# Minibinder mutations against a PqqD family protein

The target was an HPr-rel-A system PqqD family protein from Ornithinimicrobium.

Target sequence: MSGAGDAKEQTSTWQRDPAWGVADRPEEGDHGGRVYVAPLDTGIIHVLAGPAAVVCRGALAGHDVDAIREVAARELDVERDDVDPAAVRELLDELVSMGLLRRG

Starting binder sequence: QAFRGLDFEELLEAIDFPAPRSPEQSEFTVTARVELDGREVYRTFTIRYVFRYALEWRVYRRLGLPLAALLR

In silico complex, binder last:
């Protein structure tokens, strides 16, 4: 049932790695705010801005891609079709590669 | 030199975050004065901007905003 070794091909949700710090600054920037994330055992701080920040926040909240696109469309005052699911997945794959997210 | 002993929120307030001028300038080294074990010390950090221009460009184009607004 819980086939963790093969889940990456059809990942629908993500989990935050608890070794990372997250600071949400929705008031910074023009649209979508900023999210600051850092692995707490390194000296690297990553900055996500705008639509990328909104997508990252949605994934950290446990949303799947469809829910992330819905939330982003509302927060950014655009249509869901303007939030490309392939681009969302590419960002989330990078966040997994960085170690911030784990595949659900 | 990790974040050991540092409050992440206080650290963010201590850093003067550089503004990238292009996607090729998305990573920076900064030195901040931080408090560690009750003493002020200087620590160096890497700041890395994560850009996904396919996502951001489409949204910003819909809004009628220049992509340069993202870099502020």
């Amino acid at each position: 049932m819980s086939g963790a070794g093969d889940a990456k091909e059809q990942t629908s949700t993500w989990q935050r790695d608890p070794a990372w710090g997250v600071a949400d600054r929705p008031e910074e920037g023009d649209h979508g705010g900023r999210v600051y994330v850092a692995p707490l055992d390194t000296g690297i701080i990553h900055v996500l801005a705008g639509p990328a920040a909104v997508v990252c926040r949605g994934a950290l909240a446990g949303h799947d891609v469809d829910a992330i696109r819905e939330v982003a469309a509302r927060e950014l005052d655009v249509e869901r079709d303007d939030v490309d699911p392939a681009a969302v997945r590419e960002l989330l794959d990078e966040l997994v590669s960085m170690g911030l997210l784990r595949r659900g | 030199q990790a974040f050991r002993g540092l409050d992440f929120e206080e650290l963010l307030e201590a850093i003067d975050f550089p503004a990238p001028r292009s996607p090729e300038q998305s990573e920076f080294t900064v030195t901040a004065r931080v408090e560690l074990d009750g003493r002020e010390v200087y620590r160096t950090f890497t700041i890395r901007y994560v850009f996904r221009y396919a996502l951001e460009w489409r949204v910003y184009r819909r809004l009628g905003l220049p992509l340069a607004a993202l870099l502020r």

All structures and outcomes here came from computer prediction, and none was measured experimentally.

## Trial 1: Q1R, E9Q, A54V

These mutations left predicted binding essentially unchanged, so the starting design remained the template, the best binder so far. In the binder's first helix, Q9 replaced a salt bridge to target R25 with a hydrogen bond. In its second helix, the larger V54 reached target P51, V55 and A87, while binder L55 lost A87. Position 1 made no lasting contact either way.

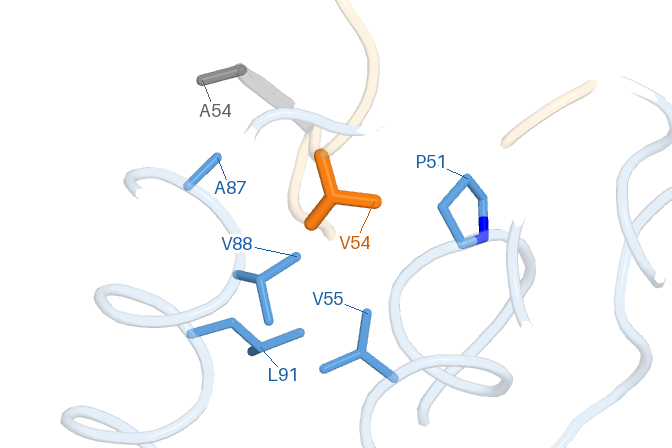
A54V near target P51, V55 and A87, with the old binder overlaid on the new pose; close-ups show old side chains gray, new ones orange and target residues blue. Each close-up shows one of several predicted models, with close polar atoms joined by dashes; the text follows the consensus of the predictions, so the two can differ.

## Trial 2: E9Y, E56H

The predicted effect of this pair was negative, and it was dropped. Binder Y9 lay against target A23 but gave up the R25 salt bridge. In the second helix, H56 lost the glutamate's contact with target P51, as did nearby V59. Either mutation could have been responsible.

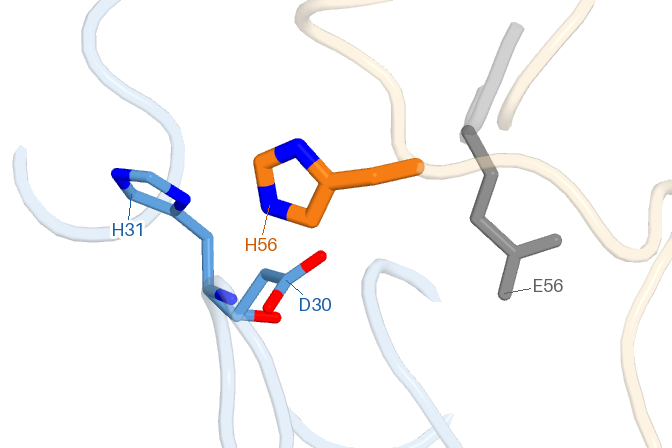
E56H with target D30 and H31, the old binder overlaid on the new pose.

## Trial 3: F8A, I15L, V50A

This set was predicted to diminish binding sharply and was rejected. No reliable placement of the binder emerged. Binder F8 had covered target G21, V22, A23, Y36, V37 and A38, while V50, on the second strand, had touched target L48. Shrinking both probably removed important nonpolar surface. Loop residue I15 had only grazed target I45.

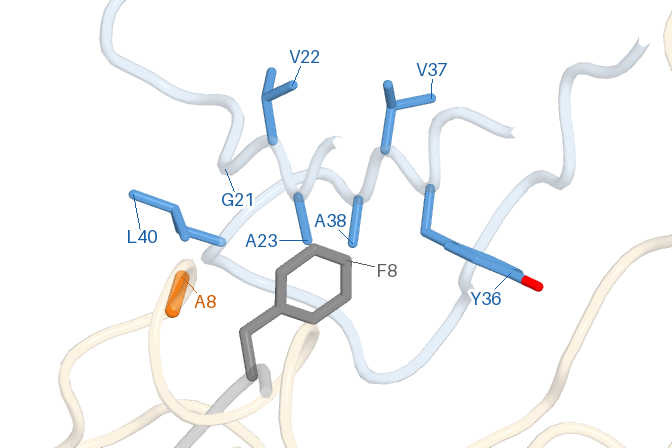
F8A beside target G21–A23, Y36–A38 and L40.

## Trial 4: F8L, F45D, R58K

Predicted binding was greatly reduced, and the template stayed. Again the pose was too uncertain to interpret. The mutations shrank binder F8, put a charge where strand residue F45 had rested against target G43, and replaced an arginine that formed a salt bridge with target D84. Their separate costs could not be distinguished.

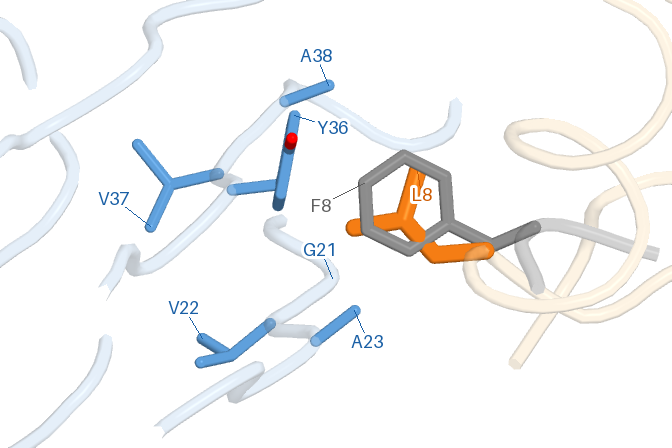
F8L beside target G21–A23 and Y36–A38.

## Trial 5: Y53S, E56H, R58Q

Together these were predicted to boost binding, and they entered the template. Binder S53, in a loop, touched target L91, whereas the tyrosine had made no lasting contact. H56 lay against target P51 and A52 and hydrogen-bonded to the A49 backbone. Q58 held target D84 by a hydrogen bond instead of a salt bridge.

Binder V50 also gained a backbone hydrogen bond to target A49, extending the strand pairing, which may have outweighed the lost salt bridge between binder R52 and target E94. E56H had been part of the setback in trial 2, so its value may depend on the accompanying mutations.

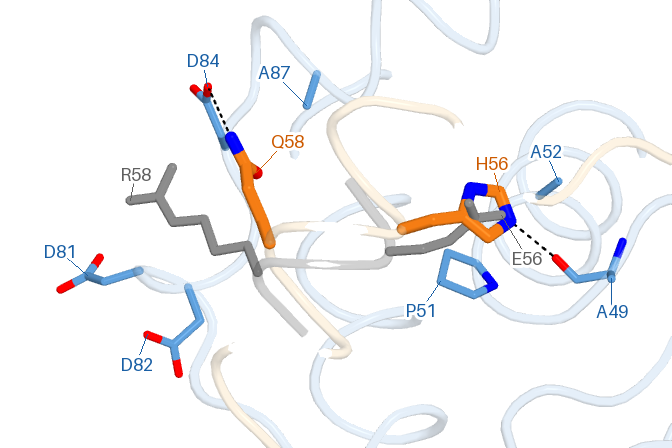
E56H and R58Q near target A49, P51, A52, D82 and D84.

## Trial 6: E9R, R48K, L70I

These were predicted to be harmless but were not adopted. Binder K48 kept the backbone hydrogen bonds to target I45 and V47, which need no particular side chain, and lay along I44 and H46. R9 put positive charge near target R25, suggesting that the original salt bridge was dispensable. In the third helix, I70 lost a marginal contact with target R34.

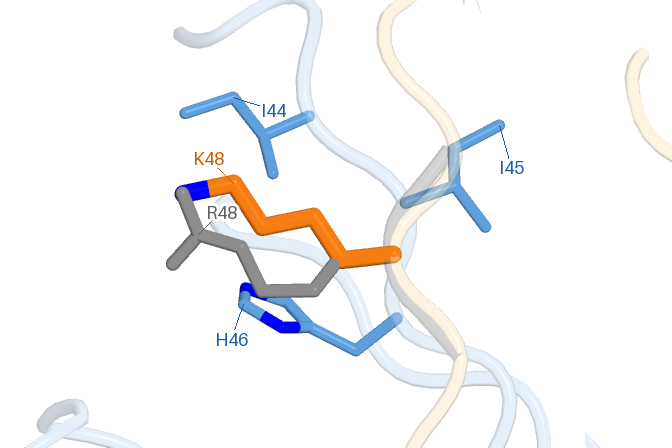
R48K beside target I44, I45 and H46.

## Trial 7: D7N, F8L

Predicted binding held steady, and the template was kept. Binder L8 still covered target V22, A23, Y36 and V37, though not G21 or A38. Loop position 7 stayed off the interface. Leucine could evidently serve here, so the collapse in trial 4 probably involved the other mutations or the earlier template.

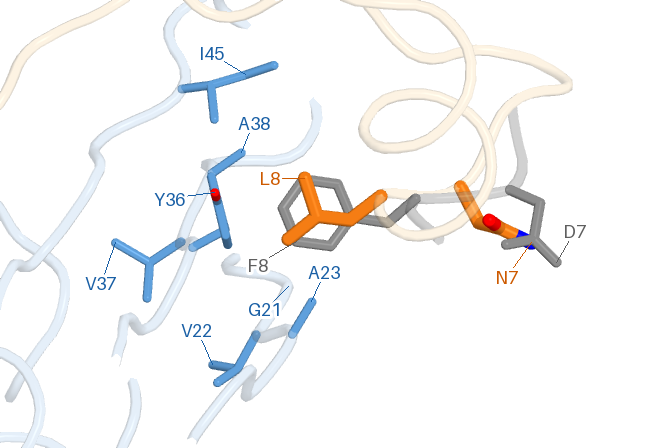
F8L and D7N with target G21–A23, Y36–A38 and I45.

## Trial 8: R4Y, Q58M, A69G

The predicted effect was neutral, so none was retained. Binder Y4 newly engaged the target's D41–G43 loop, including hydrogen bonds to its backbone. M58 traded the hydrogen bond to target D84 for contact with V78 and D82, and position 69 still only brushed target D30. Gains and losses may have cancelled.

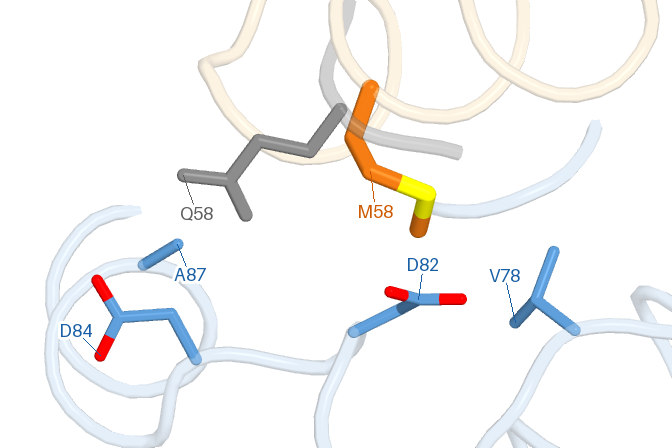
Q58M near target V78, D82, D84 and A87.

## Trial 9: E9A, F45Y

This pair made no appreciable difference to predicted binding and was set aside. Binder Y45 met target G43 and I45 just as phenylalanine had, consistent with their shared ring. A9 gave up the salt bridge to target R25, again suggesting that it mattered little.

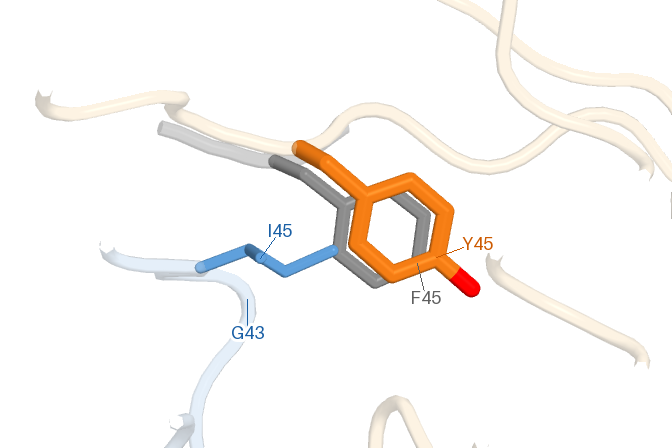
F45Y beside target G43 and I45.

## Trial 10: F45Q, H56I, A69H

The combination was predicted to be harmful and was discarded. Binder I56 kept contact with target P51 and A52, but its hydrocarbon side chain could not hydrogen-bond to A49. Q45 and H69 gained hydrogen bonds to target G43 and D30, respectively. However, binder T46 and V50 lost their backbone bonds to target G43 and A49, so fraying at both ends of the strand pairing was a plausible cause.

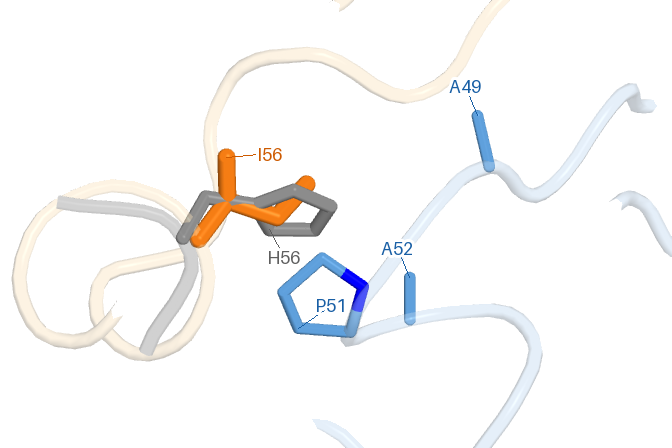
H56I beside target A49, P51 and A52.

## Trial 11: L12F, F45L, L70A

Predicted binding was about the same, leaving the template in place. In the binder's first helix, F12 kept target Y36 and exchanged I45 for A23 and R25. L45 retained target G43, while A70 stayed peripheral. Positions 12 and 45 thus seemed to accept either aromatic or aliphatic bulk.

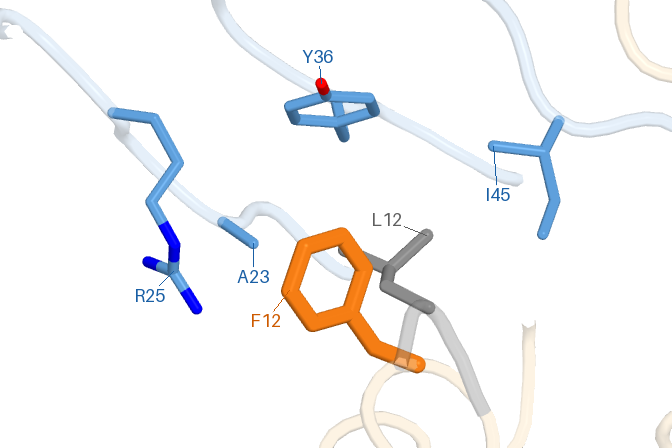
L12F among target A23, R25, Y36 and I45.

## Trial 12: L55M, R62L

These second-helix mutations reduced predicted binding and were not kept. Binder L55 had nestled among target P51, V83, A87 and L91, whereas methionine met only A87 and E90. L62 lost the arginine's contact with target V78 and its salt bridge to D82. Binder V50 and H56 also released target A49, suggesting that a poorly seated helix disturbed the adjoining strand.

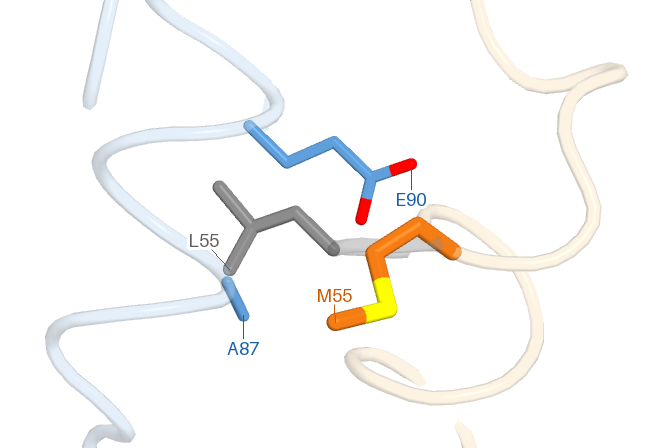
L55M near target A87 and E90, the old binder overlaid on the new pose.

## Trial 13: L11V, E13D

Predicted binding improved, and both first-helix mutations joined the template. Binder D13 formed a salt bridge with target R25, which the longer glutamate had not, and binder E9 gained contact with target A23. V11, like leucine, only skimmed target I45. The new bridge was a plausible contributor, but neither mutation was tested alone.

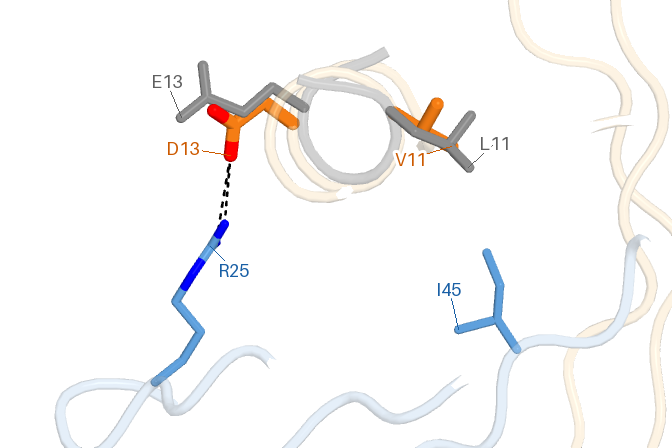
E13D and L11V with target R25 and I45.

## Trial 14: V11L, A54L

The predicted effect was negative, so the template stood. Binder L54 leaned on target A87 and made a backbone hydrogen bond involving E90, but binder R62 lost target V78 and F8 lost target L40. The restored L11 remained marginal. Leucine at 54 might have shifted the helix, although valine had been tolerated there in trial 1, and the reversal at 11 could also have mattered.

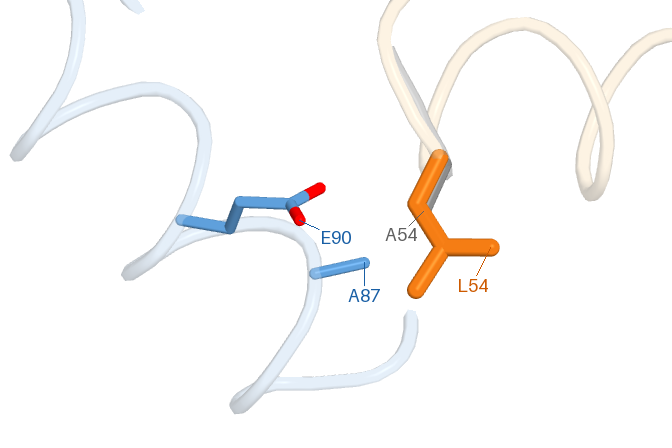
A54L beside target A87 and E90.

## Trial 15: A2S, V50L, A69E

These were predicted to be harmless, with no gain to carry forward. Binder L50 preserved the strand pairing and reached beyond target L48 to L91 and E94. S2 only brushed the target's T42–G43 loop. E69 brought negative charge near target D30, possibly offsetting the added contact.

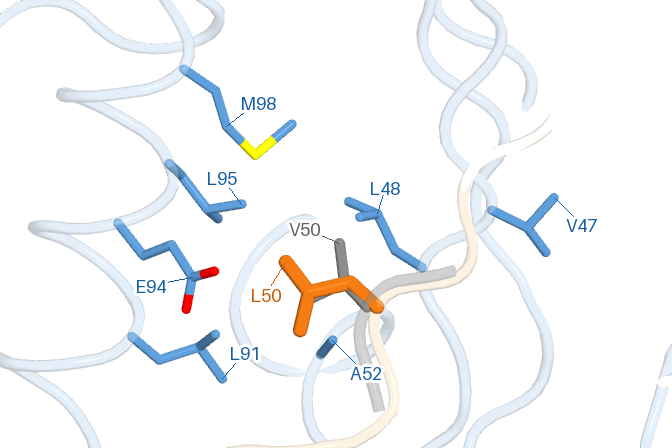
V50L among target V47, L48, L91 and E94.

## Trial 16: R48M, H56S, L63S

This set was predicted to diminish binding and was dropped. Binder M48 kept its backbone bonds, but the small serines largely withdrew, S56 from target P51 and A52, and S63 from V78. Binder positions 50 and 56 both lost their hydrogen bonds to target A49, as in trial 10, suggesting that histidine helped secure this junction.

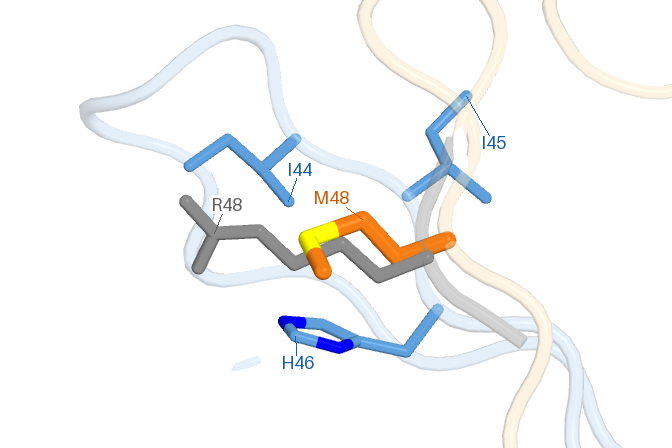
R48M beside target I44, I45 and H46.

## Trial 17: E35V, V50L

Predicted binding was essentially unchanged, and neither mutation was adopted. Position 35, on the binder's first strand, stayed clear of the target. Binder L50 again reached target L91 and E94. With no benefit even in the absence of E69, that extra contact appeared to be worth little.

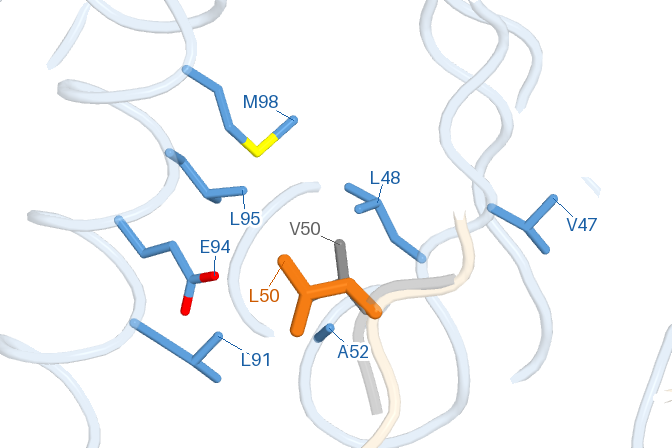
V50L near target L48, A52, L91 and E94.

## Trial 18: A2V, F17H

The pair was predicted to be harmful and was rejected. Binder loop residue F17 had spanned target Y36 and V47. Histidine kept Y36 and hydrogen-bonded to it but lost V47, perhaps because a smaller, polar ring suited this hydrophobic patch less well. V2 only grazed target L40, while binder F8 lost target V37 and L40.

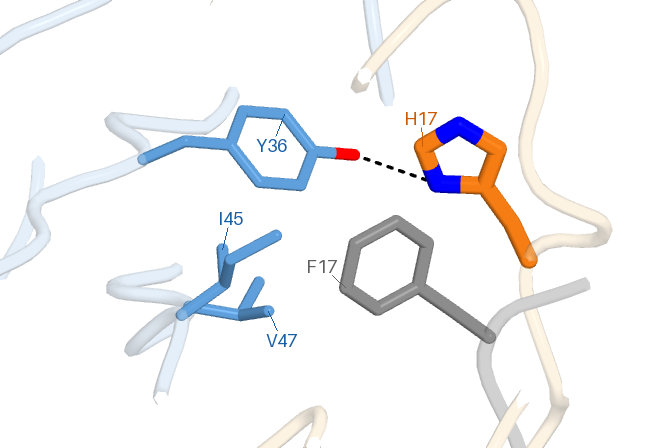
F17H beside target Y36, I45 and V47.

## What the target wants

The best design came from trial 13 and carried L11V, E13D, Y53S, E56H and R58Q. Its predicted binding was far better than the starting design's, with a confidently modelled interface.

Final binder sequence: QAFRGLDFEEVLDAIDFPAPRSPEQSEFTVTARVELDGREVYRTFTIRYVFRSALHWQVYRRLGLPLAALLR

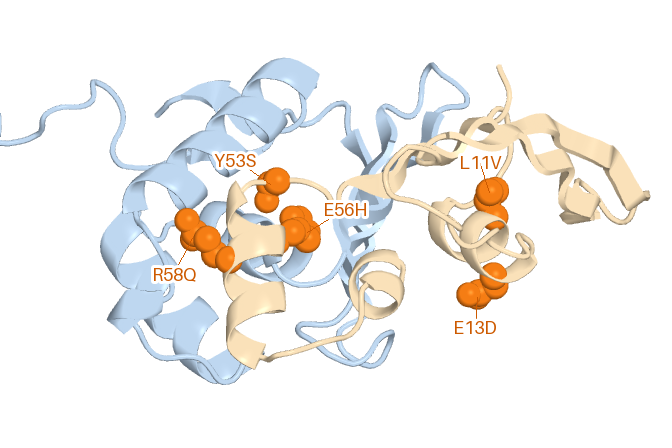
The final complex, with the target pale blue, the binder pale orange and side chains that differ from the start as orange spheres.

The predictions favored a binder strand paired along target G43–A49 through the backbones of T46, R48 and V50. Beside it, they favored hydrophobic binder residues F3, F8, L12 and F17 covering the target surface around A23, Y36, A38, I45 and V47. Leucine was tolerated at binder position 8, and tyrosine or leucine at 45.

On the binder's second helix, the favored arrangement placed L55 and V59 against target P51, H56 at the A49 backbone, and R62 and L63 by V78, with R62 also pairing with target D82. Acidic D13 faced target R25 in the best design, while binder position 9 accepted several kinds of side chain.

The predictions argued against sets that put alanine at binder positions 8 and 50, introduced aspartate or glutamine at 45 or histidine at 17, replaced H56, or changed L55 and R62. Since mutations always came in groups, these warnings apply most firmly to the combinations tried. Extra peripheral contacts were generally not enough to improve predicted binding.